# Tuning a minibinder against a Vibrio MEKHLA domain

The surface this binder covered in the models was a patch of beta strands bordered by helices and loops, on a MEKHLA domain-containing protein from Vibrio. Every structure and outcome here is a prediction, and no binding measurements were involved.

Target sequence: MKNVDLNNPFFIEHGKIIAQNYKSYFGHDLCNTTHEHIIQDLWQAPFAILSHGNQSDPIFNFGNETALKLFEMDFEDLTKLPSKYSAEPMVQEERDHLLQRVSQHGYIDDYCGIRIASTGRRFKLKNAIVFNLVDNNQQYYGQAAILKEWTYL

Starting binder, 81 residues: MKLTFEELLEMFKKFNFTEKDVKEMLRKAEEAGLSEEQQERILKVFYEELKDYHKNGGPFVFGFTGQDLFEVALKNFLESQ

This is the structural model for those sequences.
């Protein structure tokens, strides 16, 4: 499952962007480490971290070790997956309400939804954190999710 | 002043929308009964919402797309008519 090069300049910068945006929204650090090697701490975090890019039909571009275990995927397969295929359809009214909240605030911290691992195993997220990412030029960079609690269905 | 399709496409390319995305948005607006002038107007409204996106980092939730956002914008536009 460790087929990602954490020394790749993209992932080094990617980890910093995730951490910076998290702190901007929530006022505290995501991990207990300093900024230059934050991607290594994110990789080993006991909670799942996922992110996708800035495409209009977004594709995952990172998942830490906990996320790979949860979704039962290796890194190469996850980073080719459109994010829409990881979720069960949501009732339209609930979807619209969530989209409005993220559009207004840039984050939500109480997301509950059903996700599907590559094996078909379903699990329900509890209080998942989803937040938008901007790069150092304040340009839309993508979105990240932090998954700390789930119940297998 | 009526915008051409190519001008609309150039606007939305700034937010990583494809030609297919723009065509689909126009199709949805037409299917909802909007005139060509109203179709242009809803796309301009949506574009301005996307511009405001930068300050808040973006409007996506995992599992949703730019088309999902447009559907919300279209619904709000229709309710305001």

Each trial was compared with the baseline, meaning the best design up to that point. Replacements always refer to the binder, and target residues are labelled as such.

## Trial 1

F17L and P59N changed two loop residues, trimming an aromatic ring and removing a rigid proline. The starting design had no reliable placement on the target, so neither had known partners. The variant ranked worse. It could not be placed reliably either, leaving no contacts to explain the drop.

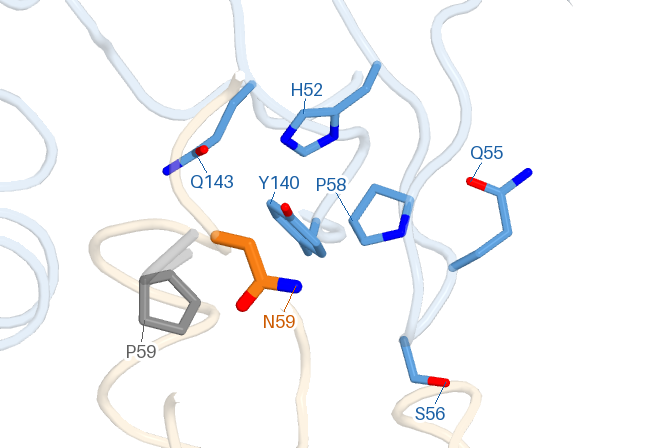
P59N near target H52, S56 and Y140, with the old binder laid onto the new pose; old side chains are gray, new ones orange and target residues blue. Each close-up shows one of several predicted models, with close polar atoms joined by dashes; a bond that most other predictions lack is treated as absent in the text.

## Trial 2

F60Y added a hydroxyl in a loop, and L69T put a small polar residue in helix 4, again at positions without known partners. The ranking hardly moved. Y60 lay against target Y140 and hydrogen-bonded through its backbone to target Q143, while T69 grazed target L99. These contacts brought no evident advantage.

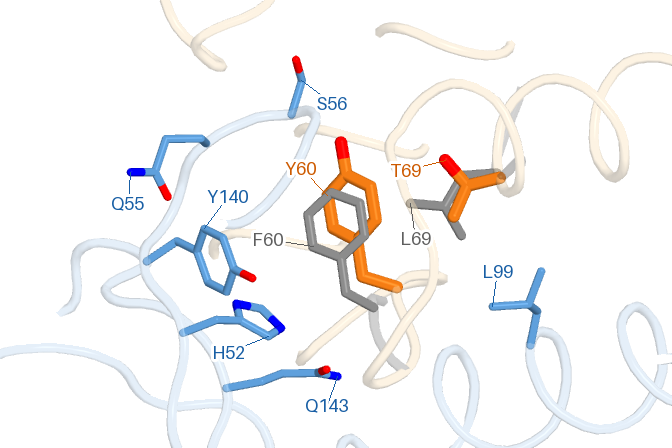
F60Y and L69T with target H52, L99, Y140 and Q143.

## Trial 3

H54F in helix 3 and F64L in a loop also replaced residues with no established contacts. Together they were predicted to boost binding, and the variant became the baseline. F54 rested on target Y140, and L64 against target R95 and L99. Both offered nonpolar surface that plausibly suited those neighbors, though their contributions could not be separated.

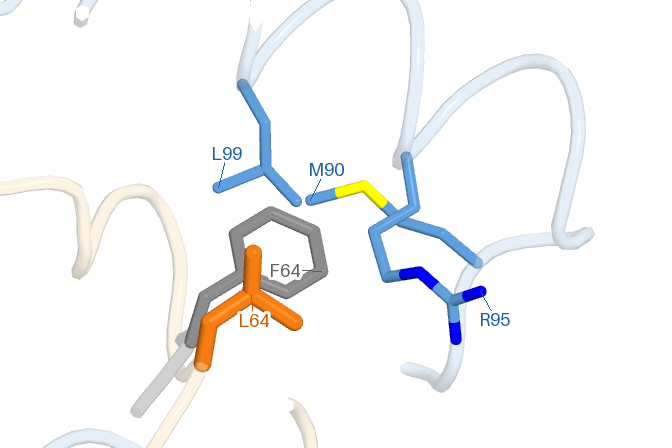
F64L beside target M90, R95 and L99.

## Trial 4

Next came F17Y, F60I and V72L. Loop residue F17 had leaned on target S56. F60 had touched target S56 and P58, with a backbone hydrogen bond to target H52, and V72 in helix 4 had skimmed target Q92 and R95.

This set ranked worse. Y17 kept its partner, L72 reached target D96, and I60 stayed on target P58 but bonded to target Q143 instead. Despite some new packing elsewhere, binder N56 lost its bonds to target Q104 and N132, suggesting an unhelpful shift in seating.

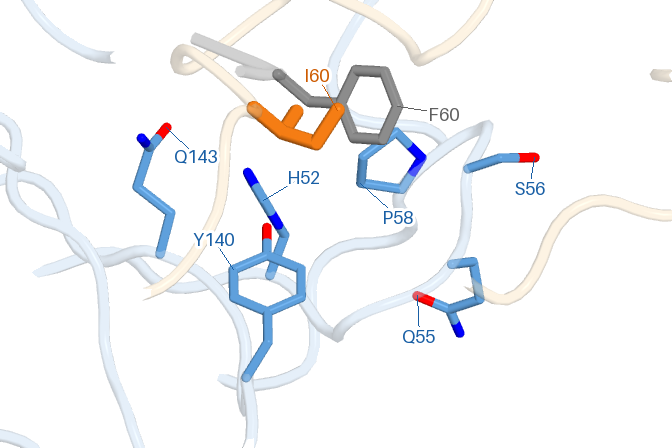
F60I among target H52, S56, P58 and Q143.

## Trial 5

V61P and E71D were tried together. Loop residue V61 had nestled among target L98, V102, I108 and V130, whereas E71 in helix 4 had no lasting partner. The pair was predicted to diminish binding. P61 touched only target L98 and L99, and D71 stayed unengaged. In this loop context, proline may have covered the hydrophobic patch less well.

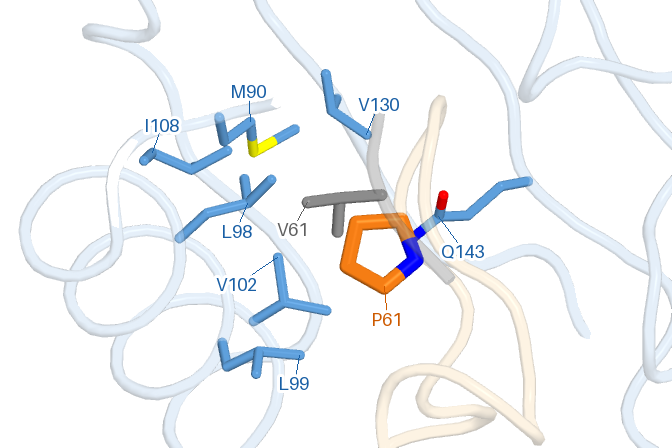
V61P facing target L98, L99, V102, I108 and V130.

## Trial 6

This trial combined L3M, N56K and V61P. L3, near the N terminus, had no steady partner, and V61 occupied the hydrophobic patch. N56 in helix 3 had hydrogen-bonded to the backbone of target S103 and Q104, and through its own backbone to target N132.

The variant ranked far worse, and its placement became uncertain. Losing the asparagine's bonds while stiffening the nearby loop may have been too much for this baseline.

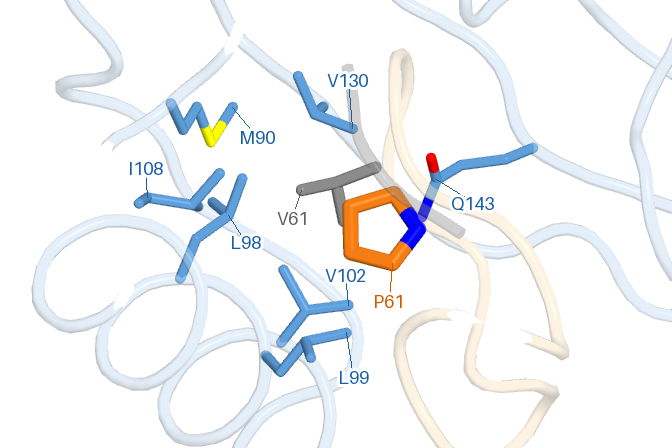
V61P with target L98, V102, I108 and V130.

## Trial 7

D52L and N56D both altered helix 3, where D52 had brushed target S103 and N56 had bonded to the target backbone. Predicted binding fell sharply, and no dependable pose emerged. Aspartate lacks asparagine's side-chain hydrogen-bond donor, which could have mattered here, but D52L may have shared the blame.

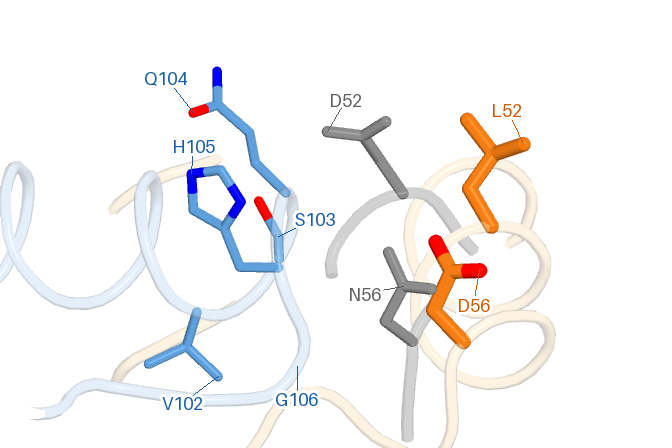
N56D and D52L near target S103, Q104 and H105.

## Trial 8

F60I was paired with E71D. F60 had contacted target H52, S56 and P58, while E71 had no steady partner. The result ranked far worse and could not be confidently positioned. Isoleucine branches close to the backbone and may have fitted poorly between binder P59 and V61, though no contacts were available to check this.

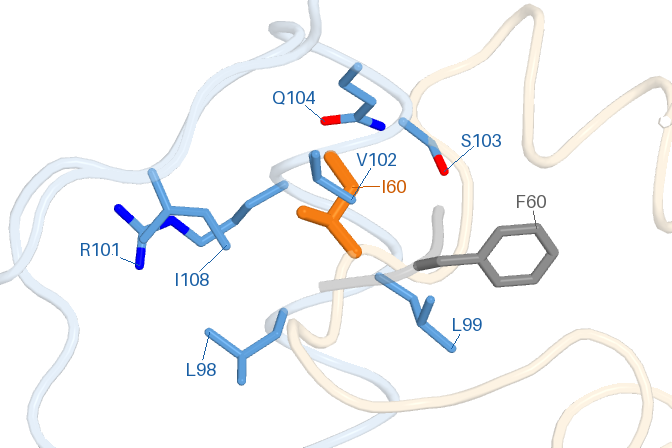
F60I with target L98, L99, V102 and S103, the variant laid onto the earlier design's pose.

## Trial 9

Y53S and N56Q shrank one helix 3 residue and lengthened another. Y53 had rested on target L99, with a backbone bond to target S103, and N56 had bonded to target S103, Q104 and N132.

The replacements were predicted to diminish binding. S53 hydrogen-bonded to target S103 but left target L99, and Q56 made only glancing contacts. New contacts from binder V61, F62 and D68 apparently did not make up for the missing ring and bonds.

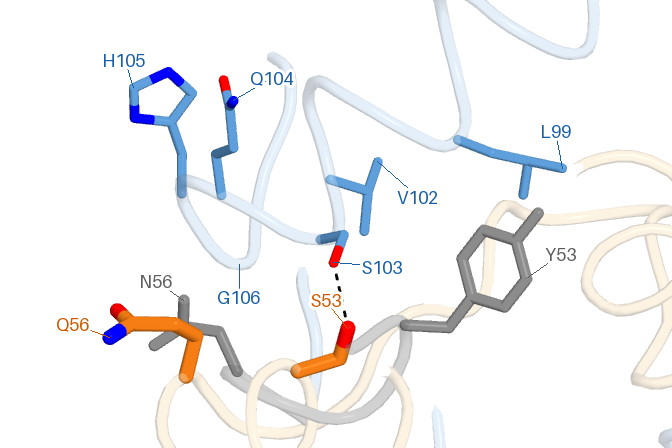
N56Q and Y53S beside target L99, S103 and Q104.

## Trial 10

P59G, F60I and V61P rewrote consecutive loop positions. P59 had grazed target L99 and V102, F60 had contacted target H52, S56 and P58, and V61 had sat in the hydrophobic patch. The combination was predicted to boost binding greatly and became the baseline.

I60 kept the old partners and added a backbone bond to target Y140. P61 lay on target L98 and L99, and G59 lightly touched target V102, N132 and Y140. Binder N56 lost its bonds, but binder N16, G57 and G63 gained backbone bonds to target S56, N132 and S83, respectively.

F60I and V61P had previously appeared only in poorer variants. Glycine's flexibility may have let the loop accommodate them, although P59G was never tested alone.

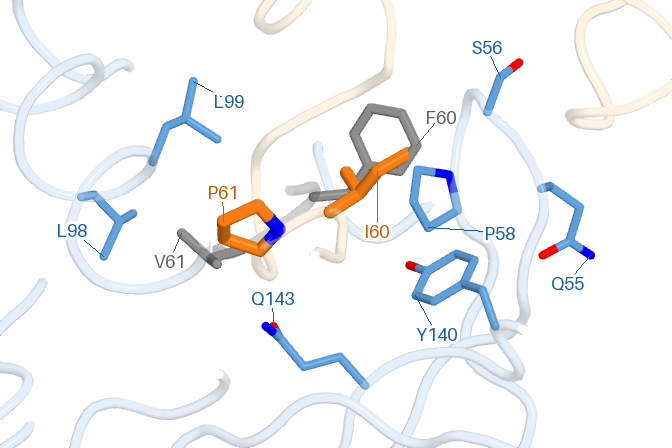
F60I and V61P with target S56, P58, L98, L99 and Y140.

## Trial 11

N56K and E71D returned on the new baseline, where N56 only brushed target S103 and E71 formed a salt bridge with target R95. Predicted binding was essentially unchanged, so the baseline stayed. K56 kept the light touch and D71 kept the bridge. Position 56 had probably become tolerant once its bonds were gone.

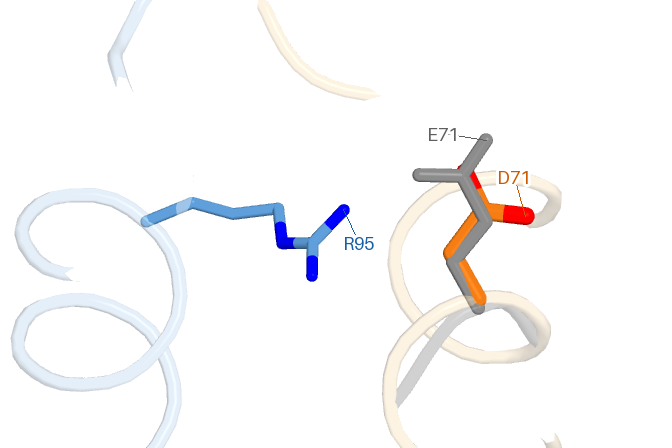
E71D next to target R95.

## Trial 12

F15H changed a helix 1 residue that had skimmed target N54, and G63W replaced a loop glycine whose backbone bonded to target S83. The variant ranked far worse, with no trustworthy placement. Tryptophan may have crowded the interface or distorted the loop, though the more polar histidine could also have hurt.

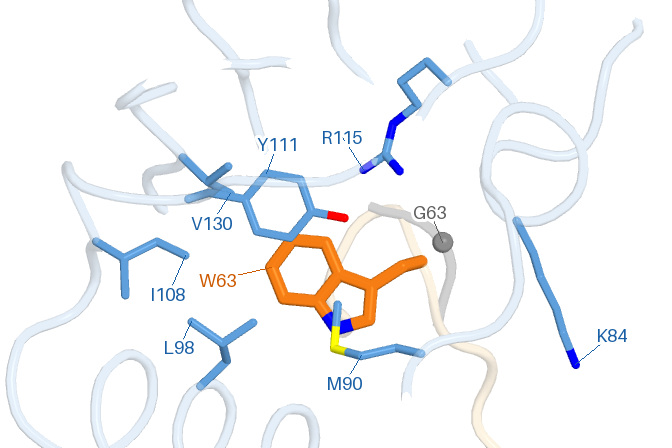
G63W among target K84, M90, L98, Y111 and R115.

## Trial 13

F15L and F62Y replaced two phenylalanines. F15 had only a marginal contact with target N54. Loop residue F62 had been enclosed by target L50, S51, H52, F60, V130, Q143, A144 and A145, with a backbone bond to target Q143.

A large loss of binding was predicted. L15 had no steady partner. Y62 kept the backbone bond and gained a hydrogen bond to target R115, but no longer nestled against target L50, S51, H52, Q143 or A144. Its hydroxyl probably displaced the ring from a snug pocket, although F15L was not ruled out.

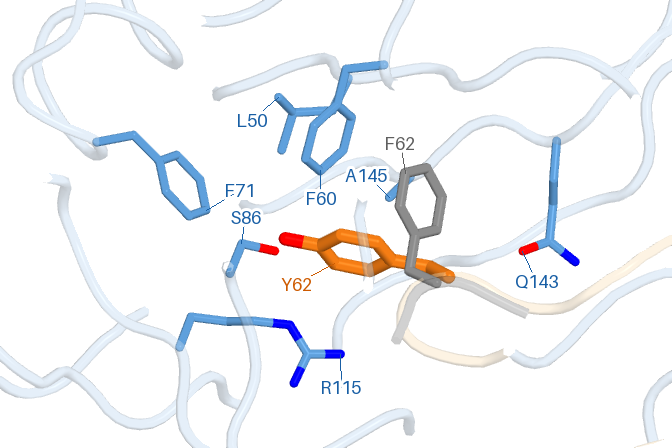
F62Y with target L50, F60, R115, Q143 and A145.

## Trial 14

G57A and I60L were small loop changes. G57 had a backbone bond to target N132, while I60 had backbone bonds to target H52 and Y140 and lay against target S56 and P58. The pair ranked far worse and lost a reliable pose. An extra methyl or a moved branch point may have upset a closely fitted loop.

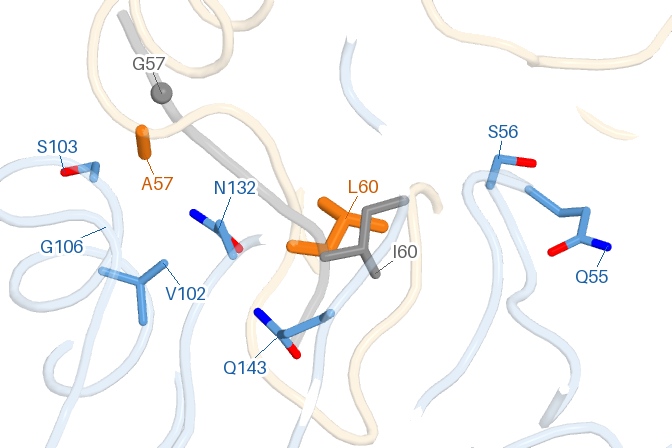
I60L and G57A near target S56, N132 and Q143.

## Trial 15

N16G, G59A and L64F all fell in loops. N16 had hydrogen-bonded to target N54 and S56, G59 had grazed target V102, N132 and Y140, and L64 had rested against target R95 and L99.

Together they were predicted to diminish binding greatly. G16 retained the backbone bonds to target S56 but lost target N54. A59 pressed on target N132 and Y140, and F64 additionally reached target M90 and L98. Meanwhile, binder P61, T65 and D68 lost packing, so the added bulk may have pushed neighbors out of place.

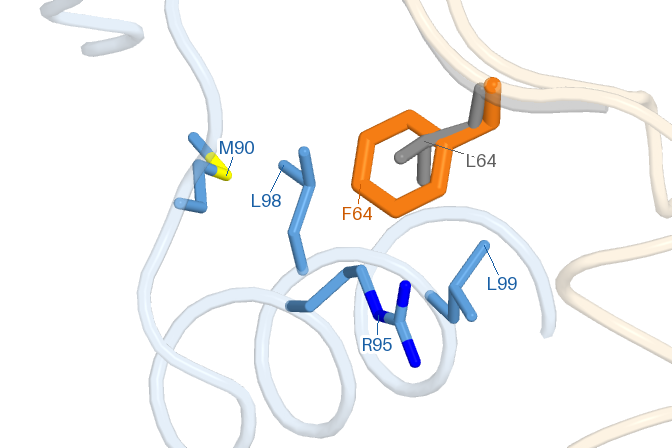
L64F against target M90, R95, L98 and L99.

## Trial 16

F17I, I60H and G63Q replaced loop residues that had contacted target S56 (F17), target H52, S56, P58 and Y140 (I60), and target S83 (G63). This design ranked far worse and had no dependable placement. As in trial 12, a side chain at position 63 may have been hard to accommodate, but the other replacements were also suspects.

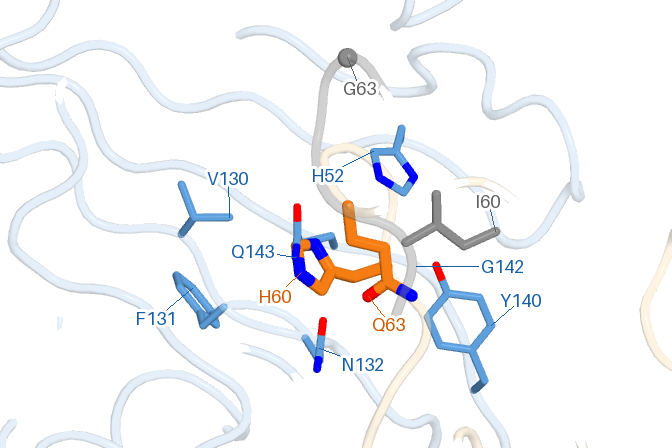
I60H and G63Q near target H52, V130, Y140 and Q143, the variant laid onto the earlier design's pose.

## Trial 17

M25L and A29S changed helix 2 residues with no lasting target contact. The variant ranked better and became the baseline. Neither new residue engaged the target, and the only new proximity was between like charges, binder D21 and target D57. The contacts did not explain the gain, which may have come from the binder's own fold.

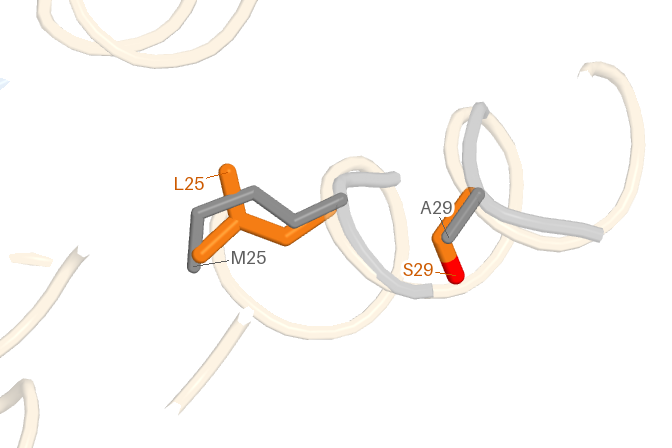
M25L and A29S, with no target residue close enough to be drawn.

## Trial 18

N16L, F54V and K75S touched separate parts of the interface. N16 had bonded to target N54 and S56 and lain against target Q55. F54 had rested on target Y140, and K75 in helix 4 had formed a salt bridge with target D96.

Predicted binding dropped steeply. L16 still touched target N54 and Q55 but made no hydrogen bonds, V54 scarcely reached target Y140, and S75 had no steady partner. New backbone bonds from binder G59 and F62 apparently could not offset these losses.

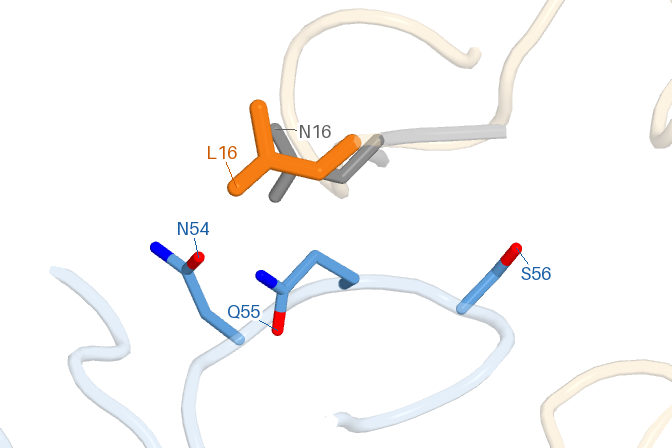
N16L beside target N54, Q55 and S56.

## What this target wants from a binder

The best design came from trial 17 and carried M25L, A29S, H54F, P59G, F60I, V61P and F64L. It ranked far better than the start and had a confidently predicted interface.

Final sequence: MKLTFEELLEMFKKFNFTEKDVKELLRKSEEAGLSEEQQERILKVFYEELKDYFKNGGGIPFGLTGQDLFEVALKNFLESQ

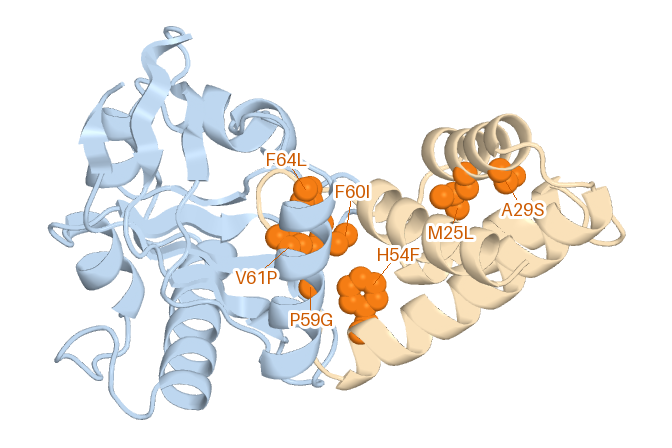
The final complex, with the target pale blue, the binder pale orange and side chains that differ from the start as orange spheres.

The predictions favored a closely fitted binder loop spanning positions 57 to 64. At its center, F62 filled the pocket lined by target L50, H52, F60, V130 and A145. I60 lay on target S56 and P58, while P61 and L64 supplied compact nonpolar side chains around target L99. Glycines at 57, 59 and 63 probably allowed the loop's shape and backbone bonds. I60 and P61 were favored only together with G59, so that segment is best treated as a unit.

Around the loop, the models favored an aromatic ring at binder position 54 against target Y140, and asparagine at 16 bonding to the target's N54–S56 loop. Helix 4 supplied complementary charges, with D68 and E71 facing target R95 and K75 facing target D96. Aspartate also appeared acceptable at 71.

The predictions disfavored variants that enlarged the loop glycines, added a hydroxyl at 62, swapped I60 for leucine or histidine, or stripped the peripheral hydrogen bonds and salt bridge. Those replacements all came in combinations, so individual blame remains uncertain.